The target, a bacterial thioredoxin-like fold domain-containing protein: MKIQILGMGCSKCHILFNNTQAALQELGLPAELEKVEDFDRIAQAGVLQTPALRVDGKVILSGQTATVERLKSLLADCQSASSPSGNAQAKH

The starting nanobody: QLQLVESGGGLVQAGGSLRLSCTASGSVDIMGWFRQGPGKEREFVAYIKVGDGSTYYADSVKGRFTISRDNAKNTLYLQMNSLKSEDTAVYYCAAYSYLYDNEIVWGKGTRVTVSS

Folding the sequences together gives this model.
């Protein structure tokens, strides 16, 4: 699972990154978490509002932060898509 | 509200030059150019950070295109030299302003056609 926070260092961007990190820790979810702060990469991704949360190439939030609890729910839903045994697993 | 107005598009022969302009109606922190060719996805061309003047270019335009800005006029420029047929596209100005709640704003575009 690859997770990207797309934003150019704003306060909302920091909040979304920190809360996403906390959500991953609380889920015990081994995911790759990246900040994407370059304007070219963010705009090329089709993001109209920052911050954005992108999971495995799909934007699932934009223009907003989210609580740790909401992020846990969103990430758990993403996790179930590729499990070979019905258990969620990190890619790798 | 931040608005962007592009100009300077037109028809030009391969090897020729054009200069695009984009005027912003308000404060901006980053401005840039993207383009969408016929049947292609929109792609990055160049951007400039207003604060320190740093410039960034796509590999396909390095050495041929120059991005610059007139801060007094709040106007972004793209000098396009040694134009090729693959540079044919609608060119979009894009801007980002911290003051407008982290929104990326897009112009309506200006068409550039490079004929052989």
């Amino acid at each position: 699972m690859k997770i990207q926070i797309l934003g150019m260092g704003c306060s909302k961007c920091h909040i979304l990154f920190n809360n996403t990190q906390a959500a991953l820790q609380e889920l015990g979810l081994p995911a790759e978490l990246e900040k994407v702060e370059d304007f070219d990469r963010i705009a090329q991704a089709g993001v109209l509002q920052t911050p954005a949360l992108r999971v495995d190439g799909k934007v699932i939030l934009s223009g907003q932060t989210a609580t740790v609890e909401r992020l846990k729910s969103l990430l758990a839903d993403c996790q179930s898509a590729s499990s070979p045994s019905g258990n969620a697993q990190a890619k790798h | 509200q931040l608005q962007l107005v592009e100009s300077g598009g037109g028809l030009v022969q391969a090897g020729g030059s054009l200069r695009l302009s984009c005027t912003a109606s308000g404060s901006v922190d980053i401005m840039g150019w993207f383009r969408q060719g016929p049947g292609k996805e929109r792609e990055f061309v160049a951007y400039i950070k207003v604060g320190d003047g740093s410039t960034y270019y796509a590999d396909s335009v390095k050495g041929r295109f120059t991005i610059s800005r007139d801060n007094a006029k709040n106007t972004l420029y793209l000098q396009m030299n040694s134009l090729k047929s693959e540079d044919t596209a609608v060119y979009y100005c894009a801007a980002y302003s911290y003051l407008y709640d982290n929104e990326i704003v897009w112009g309506k575009g200006t068409r550039v056609t490079v004929s052989s």

The site combined a helical patch of the target, including Phe39, Asp40, Ala43 and Gln44, with loops carrying Met8, Cys10 and Val47 through Thr50. Target Phe39 was surrounded by the binder's Ile30, Phe34, Tyr47, Ala94, Tyr96 and Ile104. Beside this cluster, the nanobody's third binding loop, CDR3, paired its backbone with the target's: binder Asn102 hydrogen-bonded to target Thr50, and binder Ile104 to target Leu48.

Residues are numbered sequentially along each chain, without an antibody numbering scheme. All the structures were modeled, so every effect on binding is a prediction rather than a measurement. Each step was built on the best design so far and compared with it.

Step 1 was N102E/E103L, in CDR3. Binder Asn102 had rested against target Cys10 and Thr50, and Glu103 against target Gln49. Predicted affinity rose, and both edits were kept. Glu102 preserved the backbone pairing with Thr50 and added a salt bridge to target Lys12, while Leu103 took over the Gln49 contact. Nearby, the backbone of binder Asp101 bonded to Gln49, and Ile104 settled against target Leu48. The new charge pair may have helped, as may removing the acid at 103.

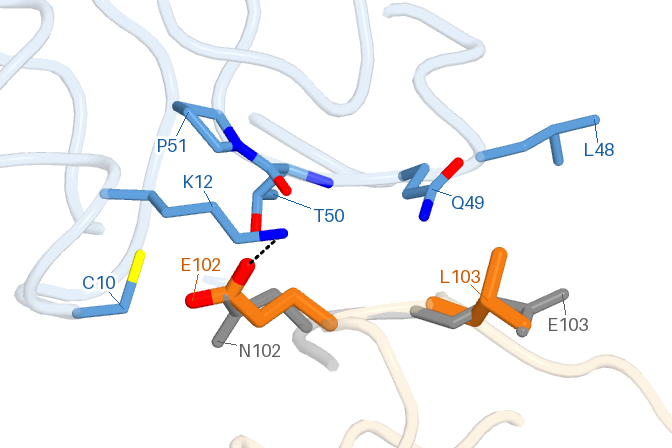
N102E/E103L near target Cys10, Lys12, Gln49 and Thr50, with old side chains in gray, new ones in orange and target residues in blue. Throughout, dashed lines are the polar contacts of just the one model drawn; the discussion ignores those that don't recur across predictions.

Step 2, E102D/L103D, put aspartate in place of both the glutamate that reached target Lys12 and the leucine beside target Gln49. The variant was far inferior by the score. The binder shifted, leaving Asp102 without a lasting contact, although Asp103 hydrogen-bonded to target Thr50. Several contacts with the target's helical patch disappeared. Three consecutive aspartates at 101 to 103 probably suited the original arrangement poorly.

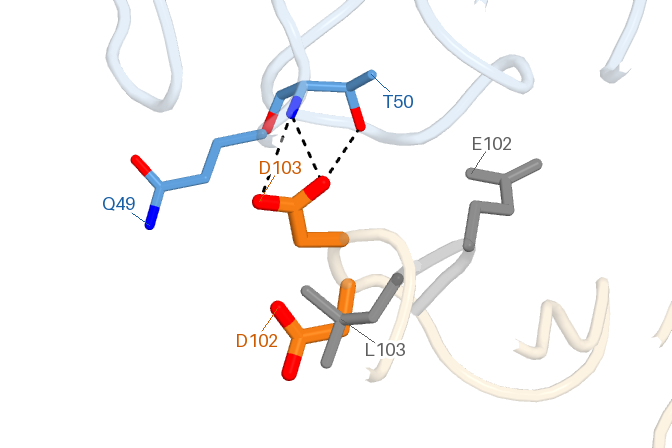
E102D/L103D by target Gln49 and Thr50, with the old binder laid onto the new pose.

Step 3 combined a framework edit with a loop edit, Y47H/E102L. Binder Tyr47 had lain against target Phe39 and Asp40, while Glu102 supplied the salt bridge to target Lys12. Predicted affinity fell sharply. The complex could not be modeled reliably, so contacts offered no explanation, though the pair both shrank an aromatic ring and removed a paired charge.

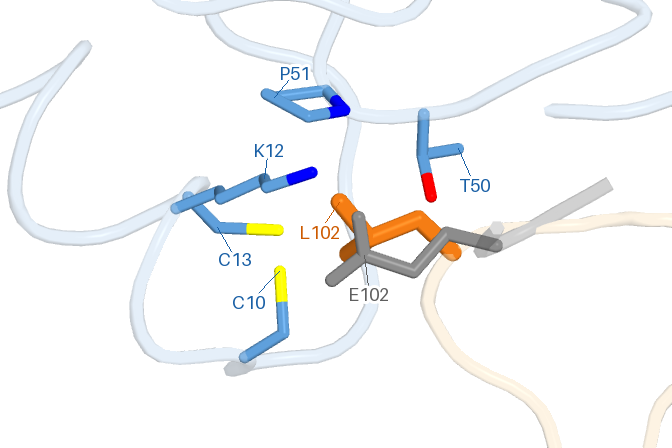
E102L with target Cys10, Lys12 and Thr50.

In step 4, Y96L/E102G, two CDR3 residues became smaller. Tyr96 had contacted target Met8 and Phe39 and hydrogen-bonded to Thr50, while Glu102 had engaged target Cys10, Lys12 and Thr50. The pair was predicted to be beneficial and was carried forward. Leu96 stayed against Phe39, and Gly102 held Thr50 through its backbone. Binder Asp101 now formed the salt bridge to Lys12, and Ile104 traded target Ala43 for Val47. The smaller residues may have let the loop settle differently, with a neighbor inheriting the glutamate's job.

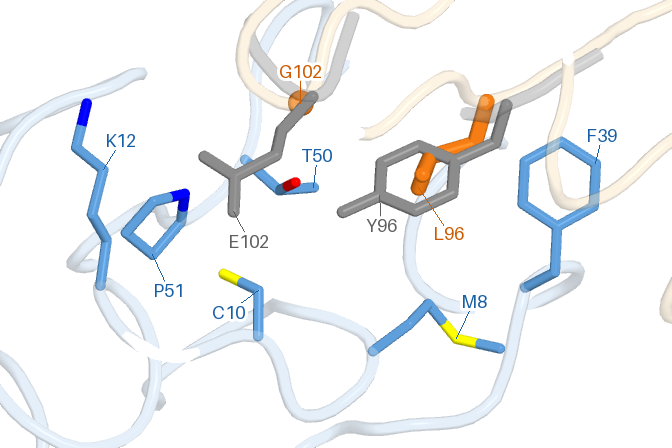
Y96L/E102G among target Met8, Cys10, Lys12, Phe39 and Thr50.

Step 5, Y47M, exchanged the binder ring lying on target Phe39 and Asp40 for a flexible, nonpolar chain. This edit was predicted to be strongly deleterious, and no dependable binding orientation emerged. Hydrophobic character alone was apparently insufficient here. Tyrosine's flat ring and polar tip may suit a surface where an aromatic residue adjoins an acid.

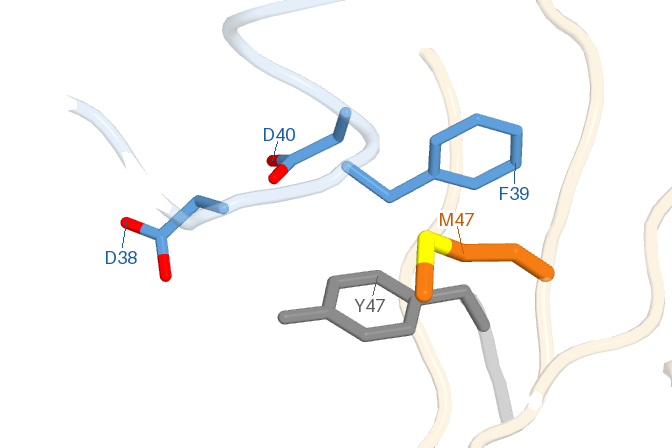
Y47M beside target Asp38, Phe39 and Asp40.

Step 6 was L103I/I104F. Binder Leu103 by now only grazed target Leu48 and Gln49, whereas Ile104 nestled among target Phe39, Val47 and Leu48. Predicted affinity fell a long way. Phe104 kept the backbone bond to Leu48 and reached target Ile42 and Ala43, but it left Val47, and binder Arg42 lost its bond to target Gln44. The larger ring may have strained the fit, although isoleucine's branching close to the backbone at 103 could also have mattered.

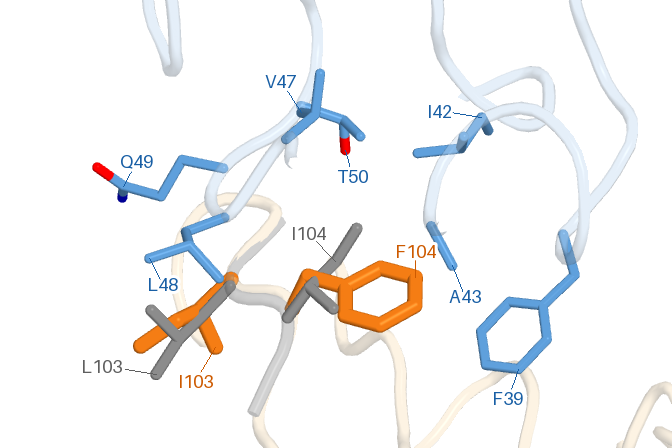
L103I/I104F with target Phe39, Ile42, Ala43, Val47, Leu48 and Gln49.

Step 7, L103D, changed only the leucine that brushed target Leu48 and Gln49. By the score, the result was far inferior. Asp103 made contact with Gln49, but backbone pairing between binder Gly102 and target Thr50 broke, as did hydrogen bonds from binder Tyr98 to target Met8 and from binder Asp101 to Gln49. A side chain with little direct contact may still influence how its whole loop sits.

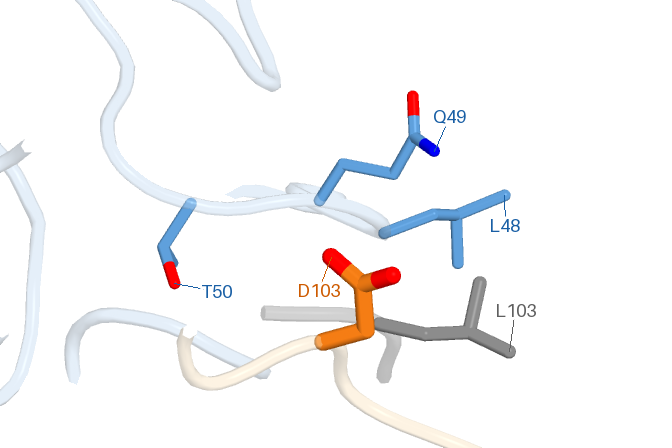
L103D next to target Leu48, Gln49 and Thr50.

Step 8 made Y98A/I104D. Binder Tyr98 had touched target Met8 and Cys10 and bonded to the Met8 backbone, while Ile104 had contacted target Phe39, Val47 and Leu48. Together the edits were predicted to be highly deleterious. The binder's placement became uncertain. Putting a charge into a nonpolar patch is usually costly because it must shed water, but the loss of the tyrosine could have contributed too.

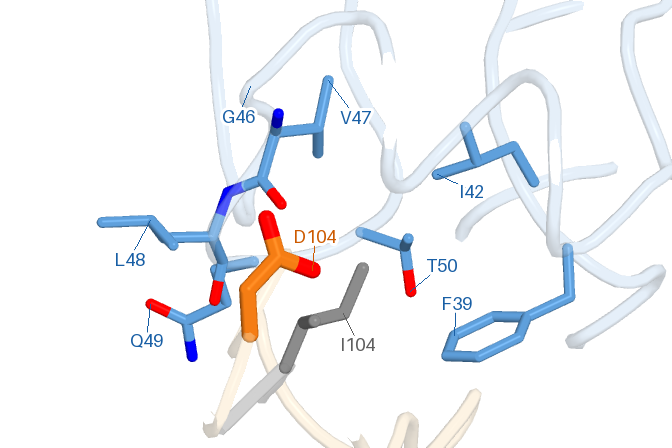
I104D near target Phe39, Val47 and Leu48, with the variant laid onto the earlier design's pose.

Step 9, L99A, trimmed a CDR3 residue that had no persistent contact with the target. Predicted affinity rose, and Ala99 joined the best design so far. The alanine made no lasting contact either, and binder Tyr98 stopped leaning on target Met8. The contacts did not explain the gain, though an effect on loop shape was possible.

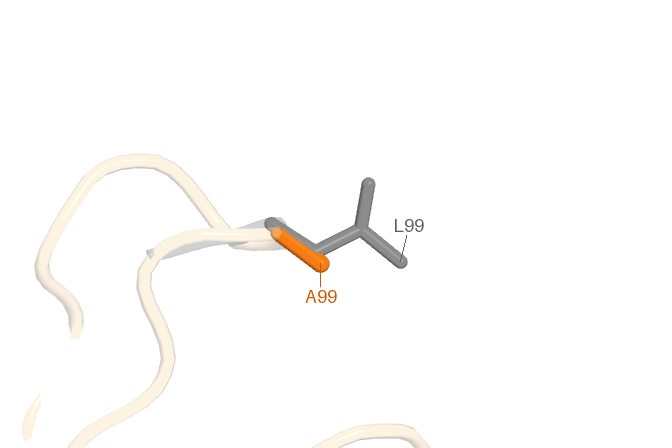
L99A, with no target residue close enough to be drawn.

Step 10, A94M, lengthened a small side chain that touched target Phe39 from the base of CDR3. The variant was much inferior by the score. Met94 still met Phe39, while binder Phe34 lost contact with target Asp40. With so many binder residues already around Phe39, there was probably too little room for methionine.

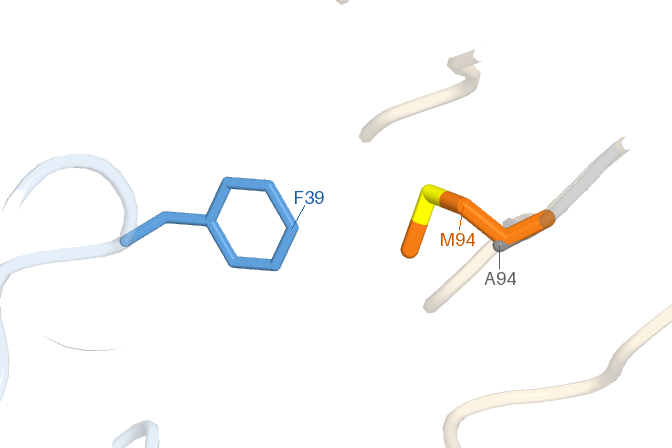
A94M at target Phe39, with the old binder laid onto the new pose.

Step 11 was L96V/G102H. Binder Leu96 had lain against target Met8 and Phe39, and Gly102 had bonded to target Thr50 through its backbone. Predicted affinity fell steeply. Val96 retained both partners, and His102 kept the backbone pairing but lost the additional bond to Thr50. The histidine also touched target Cys10, which binder Tyr98 no longer did. Crowding at 102 or a looser fit at 96 could have been responsible.

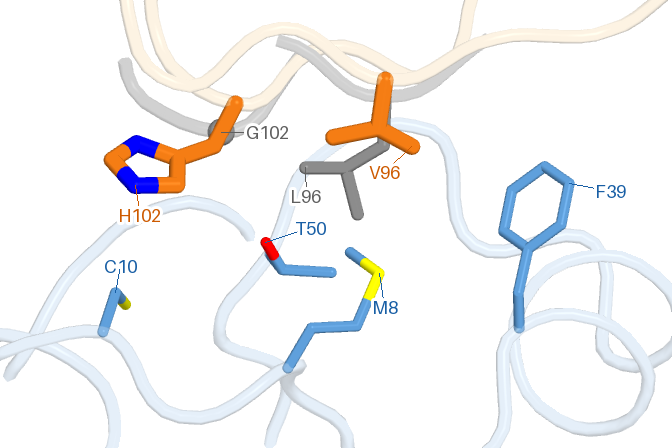
L96V/G102H with target Met8, Cys10, Phe39 and Thr50.

Step 12, Y47K, placed a positive charge where the binder's tyrosine had covered target Phe39 and Asp40. The edit was predicted to be deleterious. Lys47 formed a salt bridge with Asp40 and still touched Phe39, but binder Ala94 and Ile104 both lost their contact with that ring. The charge pair seemingly could not make up for a looser hydrophobic cluster.

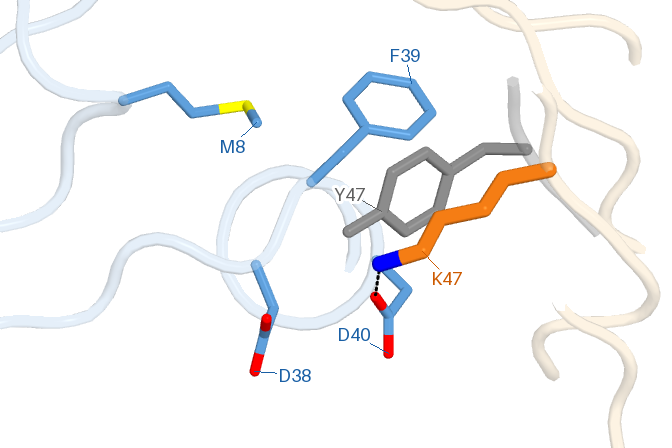
Y47K near target Met8, Asp38, Phe39 and Asp40.

Step 13 repeated L103D, now with Ala99 in the loop and the leucine still just skimming target Leu48 and Gln49. Again predicted affinity fell heavily. This time the complex was too uncertain to interpret, but the outcome matched step 7, suggesting that aspartate was a poor fit with either leucine or alanine at 99.

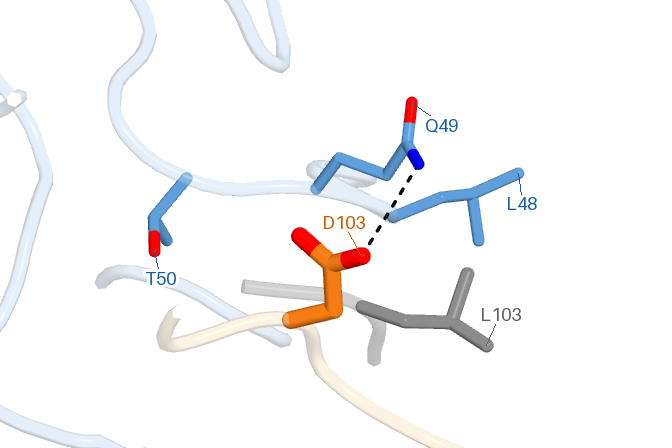
L103D alongside target Leu48, Gln49 and Thr50.

Step 14, G32A, added a methyl group to a binder residue at the fringe of target Phe39. It was predicted to be about neutral, and Gly32 was retained. Ala32 made fuller contact with Phe39, while binder Phe34 and Tyr47 drew away from target Asp40. The gain and the losses may have roughly canceled.

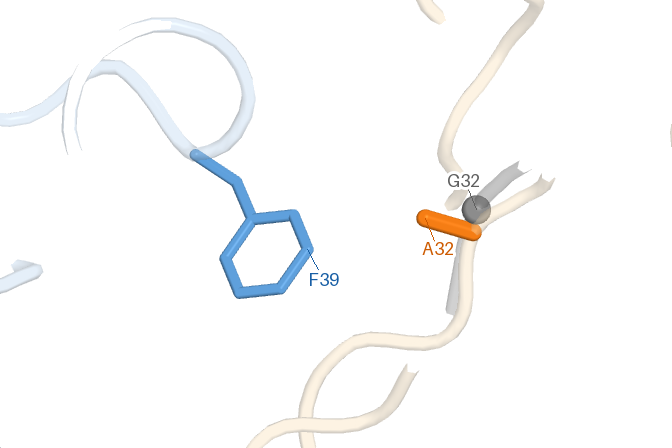
G32A beside target Phe39.

Step 15 was Y47D/K49Y. Binder Tyr47 had spanned target Phe39 and Asp40, and Lys49 had scarcely reached target Met8. This design was inferior by the score. Tyr49 lay against Met8 and hydrogen-bonded to the Phe39 backbone, but Asp47, though still touching Phe39, brought its negative charge close to Asp40. Repulsion and the missing ring at 47 plausibly outweighed the new contacts.

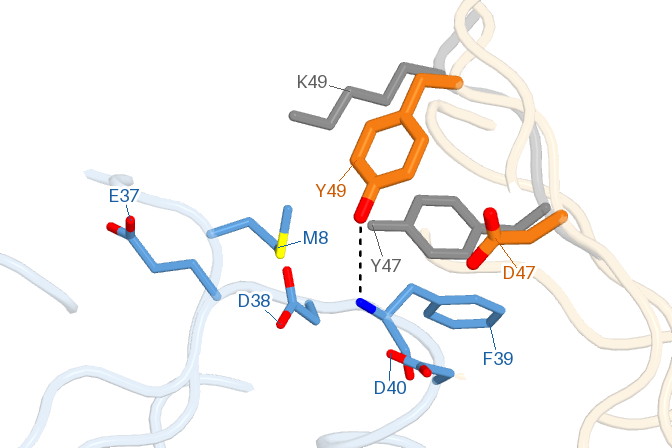
Y47D/K49Y with target Met8, Glu37, Asp38, Phe39 and Asp40.

Step 16, L103E/I104F, restored the starting glutamate at the edge of target Leu48 and Gln49 and enlarged the isoleucine seated among target Phe39, Val47 and Leu48. The combination was predicted to be severely deleterious. No trustworthy model of the complex resulted. An acid at 103 and extra bulk at 104 were both plausible causes, given steps 6, 7 and 13.

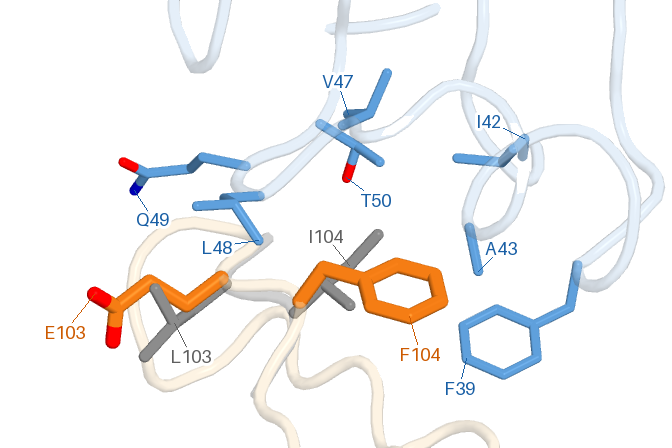
L103E/I104F near target Phe39, Val47, Leu48 and Gln49, with the variant laid onto the earlier design's pose.

Step 17 made Y47D/G102A, replacing the tyrosine on target Phe39 and Asp40 and the glycine bonded to target Thr50. The fall in predicted affinity was large. Asp47 touched only Phe39. Ala102 rested against Thr50 and kept the backbone pairing, but lost glycine's additional hydrogen bond. The drop exceeded that of step 15, which could mean that alanine carried its own cost, that Tyr49 had softened the earlier loss, or both.

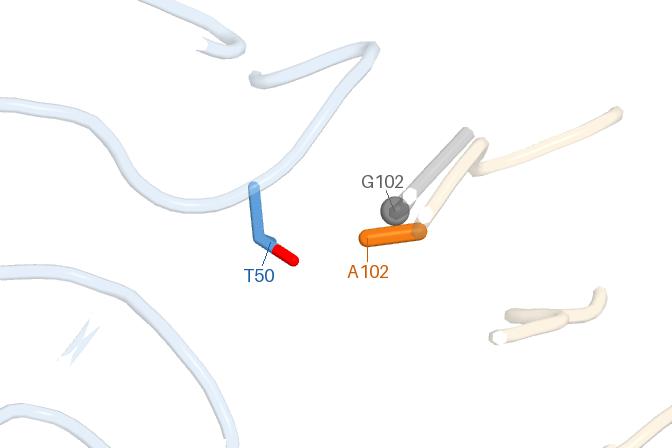
G102A beside target Thr50.

Step 18, L103S, put a small, uncharged polar residue in place of the leucine that lightly met target Leu48 and Gln49. Predicted affinity fell, though less than with aspartate. Serine's contact was just as faint, and binder Asp101 gained a hydrogen bond to Gln49, so the contacts did not account for the decline. Leucine may better support the loop shape needed for backbone pairing.

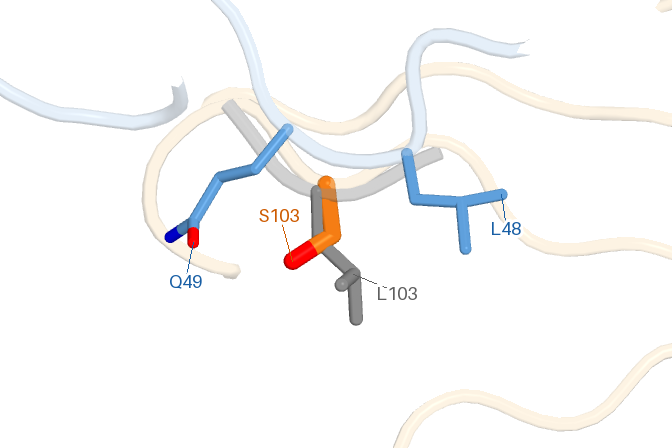
L103S by target Leu48 and Gln49.

Step 19, L96Y/G102D, returned tyrosine to the position where leucine touched target Met8 and Phe39, and gave an acidic side chain to the residue bonded to target Thr50. By the score, the variant was inferior. Tyr96 kept both contacts. Asp102 formed a salt bridge to target Lys12, but binder Asp101 lost its own. Binder Tyr98 also lost its bond to Met8, and Ile104 its contact with target Val47. The edits appeared to relocate a charge pair while unsettling the loop around it.

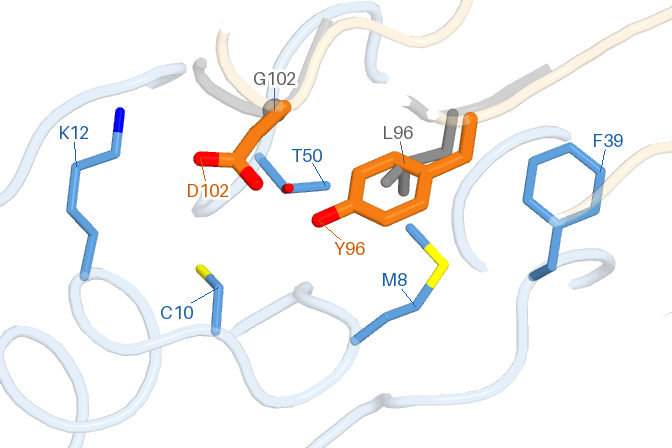
L96Y/G102D among target Met8, Cys10, Lys12, Phe39 and Thr50.

The best design overall came from step 9 and differed from the start by Y96L/L99A/N102G/E103L. It was far superior to the start by the score, and its interface was modeled with confidence.

Its sequence: QLQLVESGGGLVQAGGSLRLSCTASGSVDIMGWFRQGPGKEREFVAYIKVGDGSTYYADSVKGRFTISRDNAKNTLYLQMNSLKSEDTAVYYCAALSYAYDGLIVWGKGTRVTVSS

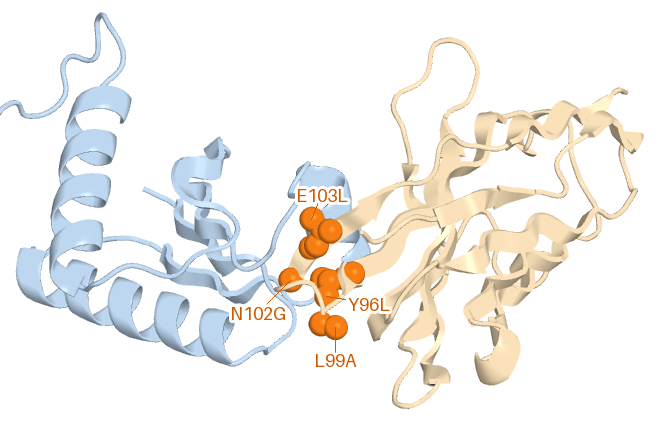
The whole final complex, with the target in pale blue, the binder in pale orange and side chains that differ from the start as orange spheres.

The predictions favored a binder that enclosed target Phe39 in closely fitted, largely nonpolar side chains. Binder Ile30, Phe34, Tyr47, Ala94, Leu96 and Ile104 formed that enclosure, while Arg42, Phe44 and Trp106 met target Gln44, Asp40 and Ala43, respectively. Single edits supported an aromatic tyrosine at 47 and a small residue at 94. Medium-sized aliphatic side chains looked best at 96 and 104, although those positions were only ever changed alongside others.

Along CDR3, the models favored backbone hydrogen bonds from binder Gly102 and Ile104 to target Thr50 and Leu48, a bond from binder Tyr98 to the target's Met8 backbone, and an acid, Asp101, paired with target Lys12. They preferred alanine at 99 and leucine at 103 despite little or no direct contact. Glycine also appeared to suit 102, though that evidence came only from paired edits.

The changes to avoid, by these predictions, were replacing Tyr47, enlarging Ala94, putting an acid or serine at 103, and probably adding charge or bulk at 104. An extra salt bridge or hydrogen bond was generally a poor trade when it came with a looser enclosure around target Phe39.